The binder covered a patch of β-strands and connecting loops on a cupin family protein from Carnobacterium. Aromatic and proline side chains offered nonpolar surface there, while a strand near the end of the target's chain presented polar side chains and backbone groups for hydrogen bonding. All structures and binding outcomes described here came from a predictive model, and none was measured in an experiment.

Target sequence: MKYFVKTEDVETQGFSWGTLQWLNEPQVTGSKVMVTGVVNLFPGEGHQRHNHEGCEEVLYVLKGTGVQSLELDTGKVEKEIEAGELIRIPAGVYHSTINNGKDPLEILAIYHYSGPEIAMKNDPDCQITAPQKN

Starting binder, a minibinder of 82 residues: NEAALRKELFKEFFKAMQEFVKKAGVNNTQLIIRAYMLMAKYWKKIRKVYQKHGPGSPEAKKAAEKLREEMLRELEELVRSQ

Backbone model:
Amino acid sequence: MKYFVKTEDVETQGFSWGTLQWLNEPQVTGSKVMVTGVVNLFPGEGHQRHNHEGCEEVLYVLKGTGVQSLELDTGKVEKEIEAGELIRIPAGVYHSTINNGKDPLEILAIYHYSGPEIAMKNDPDCQITAPQKN
Amino acid sequence: NEAALRKELFKEFFKAMQEFVKKAGVNNTQLIIRAYMLMAKYWKKIRKVYQKHGPGSPEAKKAAEKLREEMLRELEELVRSQ
């Protein structure tokens, strides 16, 4: 159980469209509620349309640019996003995050509850690289 | 089926990348992310070859081997440039 975590301390979960490092989750920090990770979306790629039932999500753009969609009850919203911008995604809302830039789009992702990180770990396309320590 | 072949192709390239990262002793997260980007680049290239020639053809098999070797060379350059 850790209280201080660097991305080098955790596994990298890889997909054809990006990578995820879960820094705050039950197996790393012993977190009982919130989950926090770093996402890197490859240029011209992104995390396609999906939702998280019962789990609110917050994204904060650390570096790069992209396009965020949200399928709200009032209609679909799309907005260009950039470093320093926060996106709140209500529980169950379908959304996508696409990297329209030339460099990785780096995002801090925060989930209200554990669950989405487990679903991604169990995705058959998820390829895991363990951290290597000196 | 096509979906299964696509998954196996992705896993083959990913496994080669992981074996390289492990042997090279890469412990930098940014370098690992860039290695994944290179692997995804080559996965897209071989996917186009399979669409053109069919995944079981001799042409597709030869192209996949060549692209995998090119990917490994780029991975070596990536690590060396650090």

The binder's first helix laid F10 against target F15 and S16, F14 against target Q127, and Q18 beside the backbone of target I128. Its second helix set I32 on target T12, I33 on target N40, and Y36, M37 and A40 around target F42, with K44 forming a salt bridge to target E45. A script chose the substitutions, and each round was built on and compared with the running best.

The first round, G25Y, left predicted binding about the same. The glycine, in the binder's loop between the helices, had only grazed target Q132. Tyrosine reached farther, resting on target N134 and hydrogen bonding to the backbone of K133 and N134. Bonds to a chain end, which is often mobile, may have been worth little, and the substitution was not kept.

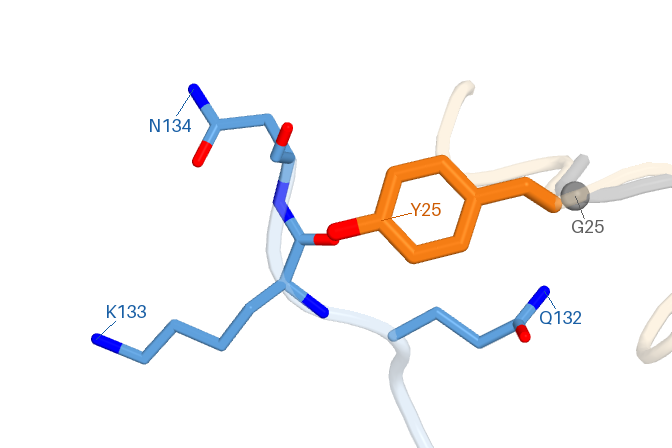
G25Y beside target Q132, K133 and N134, with the old side chain in gray, the new one in orange and the target's residues in blue. Only one of the repeated predictions is pictured each time, with dashes for its possible hydrogen bonds; the discussion ignores those that don't recur across predictions.

The pair I32E/M37L was predicted to weaken binding and was discarded. Binder I32 had lain against target T12, and M37 against target F42, P43 and P104, but the model could no longer place the altered binder reliably. A charge at a nonpolar contact could have been costly, as could exchanging flexible methionine for branched leucine; neither was tested alone.

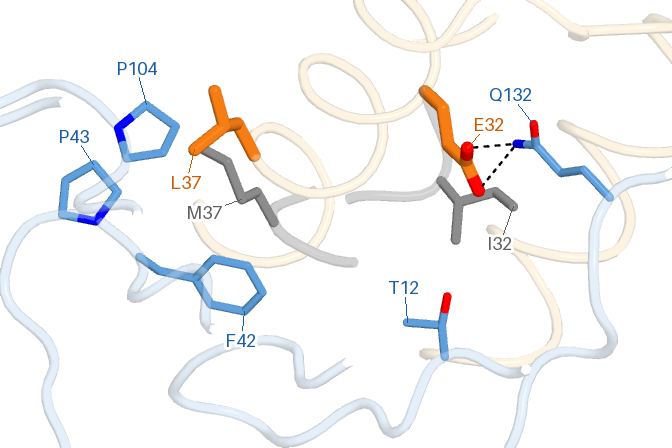
I32E/M37L with target T12, F42, P43, P104 and Q132.

With A40F, predicted binding held roughly steady. Alanine on the second helix had touched target F42, whereas phenylalanine met target F15 and S16, and binder K44 stopped resting against target E45. The ring apparently traded one set of contacts for another, so alanine stayed.

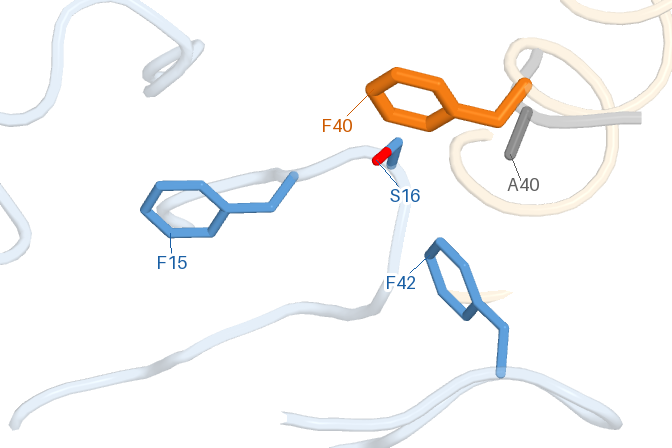
A40F among target F15, S16 and F42.

F14M likewise made no clear difference to predicted binding. The pose shifted, and methionine lay on target T129 where phenylalanine had lain on Q127. Binder R6 gained a hydrogen bond to the backbone of target D125, but Q18 lost its bond to target I128. The rearrangement brought no net benefit and was set aside.

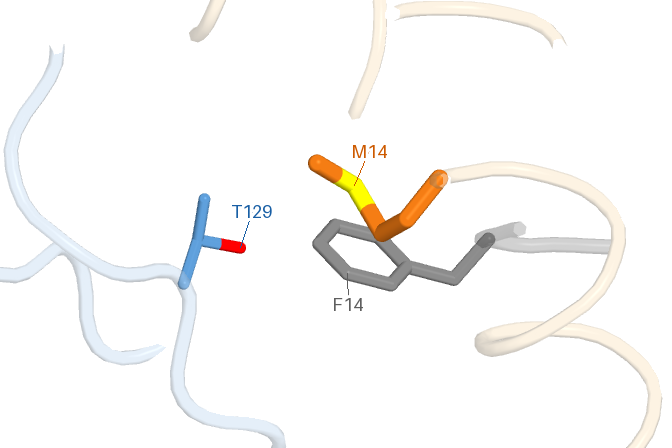
F14M near target T129, with the old binder laid onto the new pose.

K7E/F14L gave a predicted binder on a par with the running best and was not retained. On the first helix, leucine took over the phenylalanine's contact with target Q127, suggesting that a ring was not required there. Glutamate replaced a lysine that had scarcely reached target D125, bringing like charges together without an evident penalty for the pair.

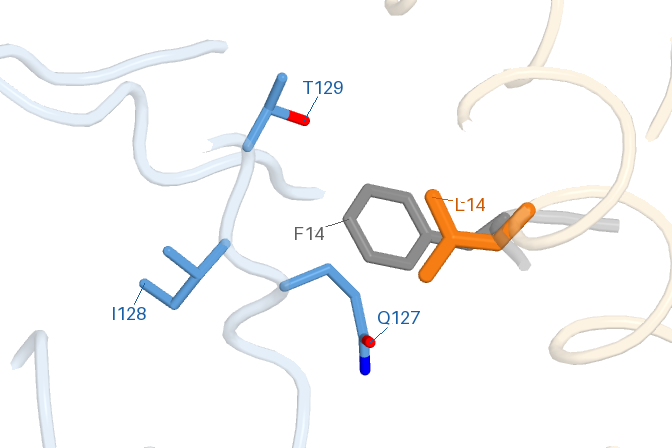
F14L, from the K7E/F14L pair, beside target Q127, I128 and T129.

F14H was predicted to strengthen binding and became the running best. Histidine lay against target Q127 much as phenylalanine had, while binder T29 and Y36 gave up some contacts elsewhere, so the contacts did not explain the gain. A polar ring may have suited this polar strand better than the nonpolar phenylalanine, methionine or leucine.

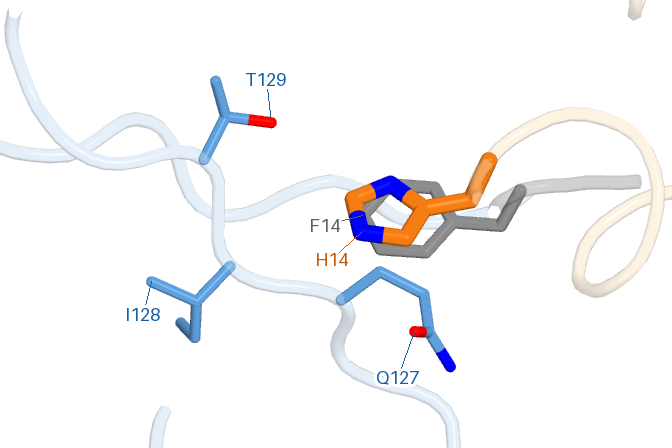
F14H beside target Q127, I128 and T129.

Next, F10W/V21L produced a better predicted binder, and both substitutions were carried forward. Tryptophan kept the phenylalanine's contacts with target F15, S16 and Q127, left G14, and added a hydrogen bond to the backbone of target D125, something its indole NH can offer and a phenyl ring cannot. Binder H14 also gained a hydrogen bond to target Q127. Neither valine nor leucine at position 21 made steady contact in this comparison, so tryptophan was the likelier contributor, though it was never isolated.

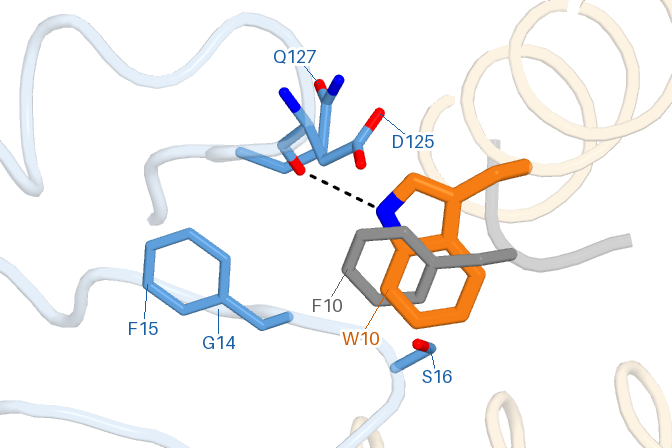
F10W, from the F10W/V21L pair, with target G14, F15, S16, D125 and Q127.

Predicted binding was essentially unmoved by K11R. Both lysine and arginine on the first helix merely brushed target Q127. Exchanging one positive side chain for another at the rim seemed to offer little, and lysine remained.

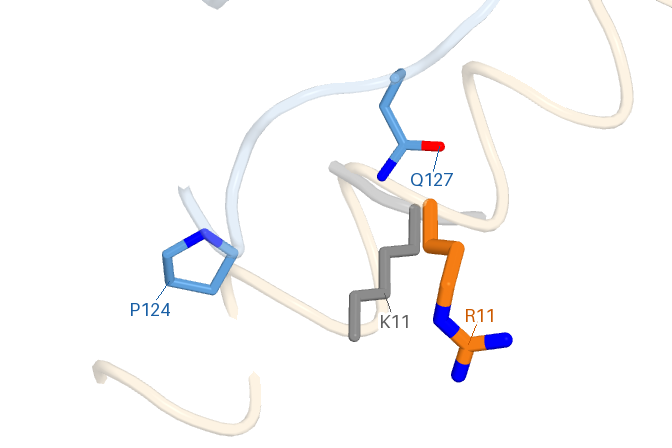
K11R near target P124 and Q127.

I33L made a poorer predicted binder and was dropped. Leucine kept the isoleucine's contact with target N40 and also reached P104, but binder T29, a helical turn away, lost its hydrogen bond to the backbone of target T7 and its contact with Q21. Moving the side chain's branch point may have disturbed how the start of the second helix sat.

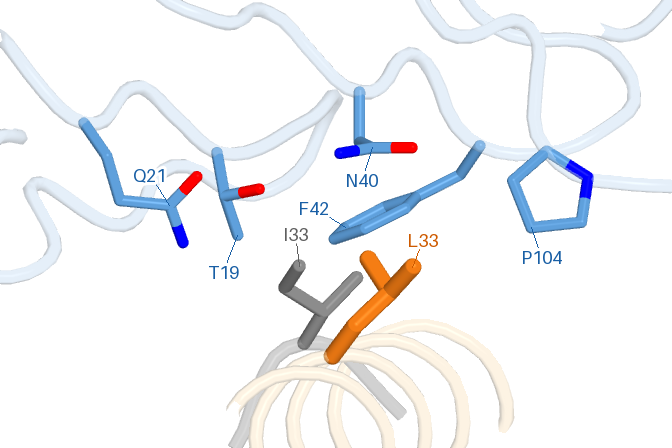
I33L with target T19, Q21, N40, F42 and P104.

Q18N was predicted to strengthen binding and was adopted. By this stage, binder Q18 rested on target T129 and hydrogen bonded to it. Asparagine did the same and also bonded to the backbone of target I128, as binder H14 now did too. The amide, shorter by a methylene group, perhaps let the first helix fit the strand more closely.

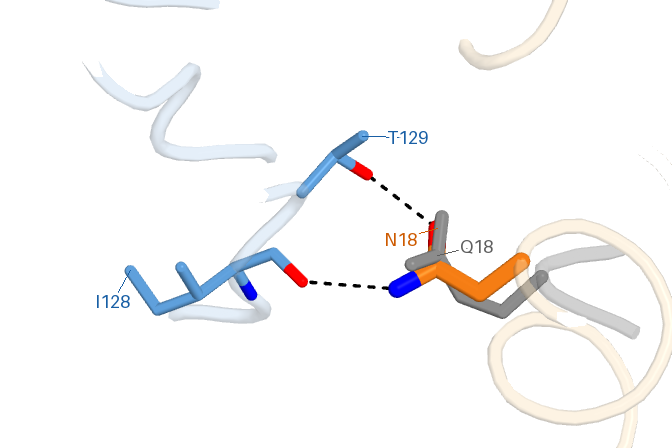
Q18N beside target I128 and T129.

V26A/I33Y was predicted to weaken binding greatly and was rejected. In the binder's loop, alanine lost the backbone hydrogen bond that valine had made to target Q132. Tyrosine kept target N40 but left T19 for F42 and P104, and binder T29 lost its hydrogen bonds to target T7. The large ring may have displaced the second helix, although the loop substitution could have shared the blame.

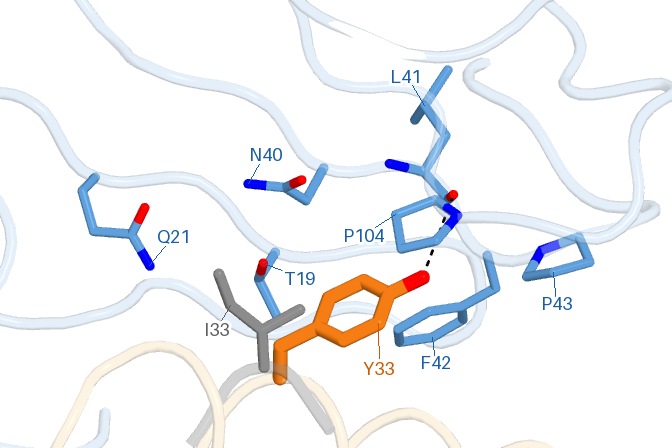
I33Y, from the V26A/I33Y pair, with target T19, Q21, N40, F42, P43 and P104.

K7R yielded a better predicted binder and became the running best. Where lysine had hardly met target D125, arginine formed a salt bridge with it and lay against target P124. Its long reach and flat guanidinium group plausibly suited both partners, outweighing the loss of binder N18's bond to the backbone of target I128.

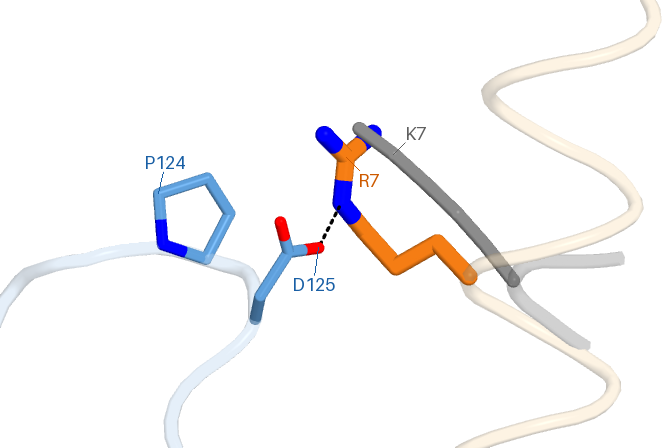
K7R beside target P124 and D125.

Y36I had little effect on predicted binding and was not kept. The binder's tyrosine had spanned target T12, G14, T19, F42 and T129, hydrogen bonding to T129 and the backbone of Q127. Isoleucine retained only the contacts with G14, T19 and F42. Binder H14 also lost hydrogen bonds, but new contacts from W10, K11 and N18 may have compensated.

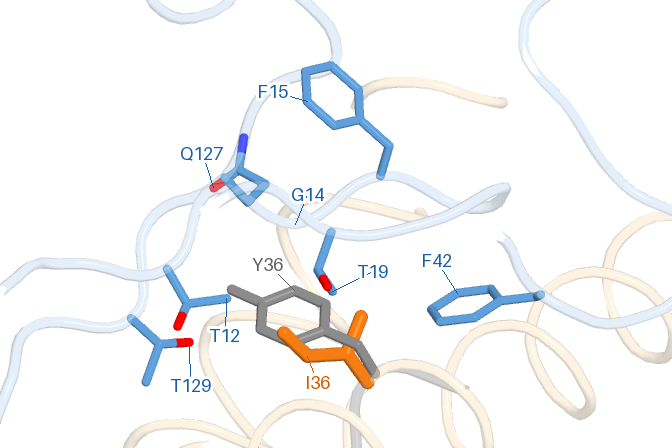
Y36I among target T12, G14, F15, T19, F42, Q127 and T129.

The combination R7Q/N27S was predicted to weaken binding, so the running best stood. Glutamine still touched target P124 but, being neutral, could not keep the salt bridge to D125. Serine in the binder's loop preserved the asparagine's contact with target Q132. The lost charge pair was the more likely cause, though the substitutions were not separated.

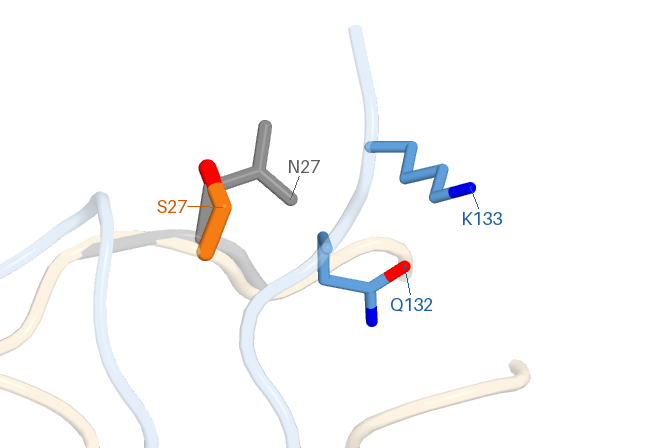
N27S, from the R7Q/N27S pair, beside target Q132 and K133.

A far poorer predicted binder resulted from I33P, which was discarded. Proline still touched target N40 and also met T19, but binder T29 lost its side-chain contacts with target T7, and V26 its backbone bond to target Q132. Lacking a backbone NH, proline probably distorted the helix. As with leucine and tyrosine, the losses appeared at neighboring binder residues.

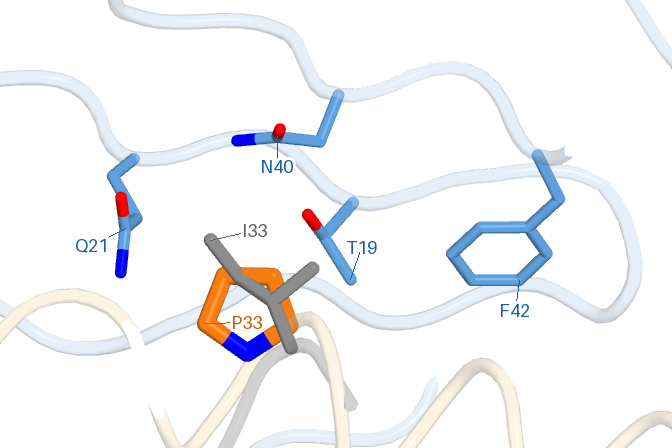
I33P with target T19, Q21, N40 and F42.

Y36V left the design about as good a predicted binder as before and was not adopted. Valine touched just target T19 and F42, forfeiting the tyrosine's hydrogen bonds. Binder H14 switched its bonding to target T129, and N18 regained the backbone of target I128. As with isoleucine, the first helix appeared to make up the difference.

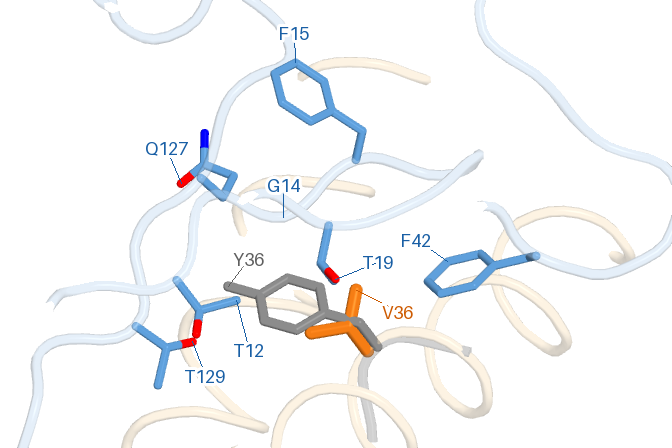
Y36V among target T12, G14, F15, T19, F42, Q127 and T129.

The best design overall carried K7R/F10W/F14H/Q18N/V21L, all in the first helix. It was a far better predicted binder than the starting design, and its interface was modelled with confidence.

Final sequence: NEAALRRELWKEFHKAMNEFLKKAGVNNTQLIIRAYMLMAKYWKKIRKVYQKHGPGSPEAKKAAEKLREEMLRELEELVRSQ

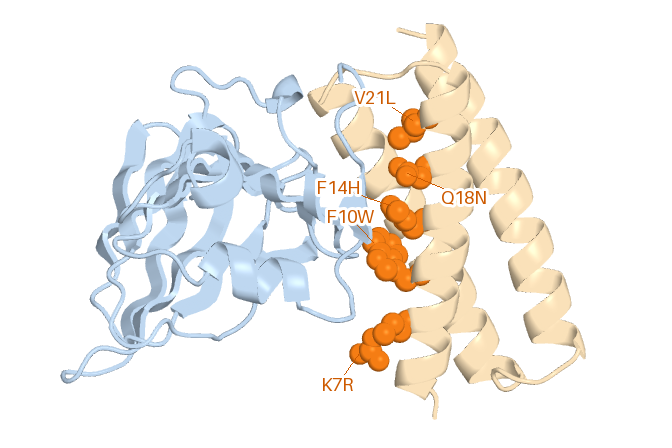
The whole final complex, with the target in pale blue, the binder in pale orange and the side chains that differ from the start as orange spheres.

The predictions favored a first helix that matched the polar character of the target from P124 to T129. That meant arginine at binder position 7 to pair with target D125, a polar ring at 14 against target Q127, and a short amide at 18 beside target T129. Tryptophan at 10, tested only together with L21, covered target F15 and S16 while donating a hydrogen bond. Extra bulk at binder positions 11, 25 and 40 brought no predicted gain.

On the second helix, the predictions favored keeping isoleucine at 33 against target N40, with T29 bonded to target T7, and keeping the nonpolar I32 and M37, which were changed only as a pair. Position 36, despite its broad contacts, tolerated smaller nonpolar side chains against target T19 and F42. The changes to avoid were leucine or proline at 33 and, on the evidence of paired substitutions, tyrosine at 33, glutamate at 32 and the loss of arginine's charge at 7.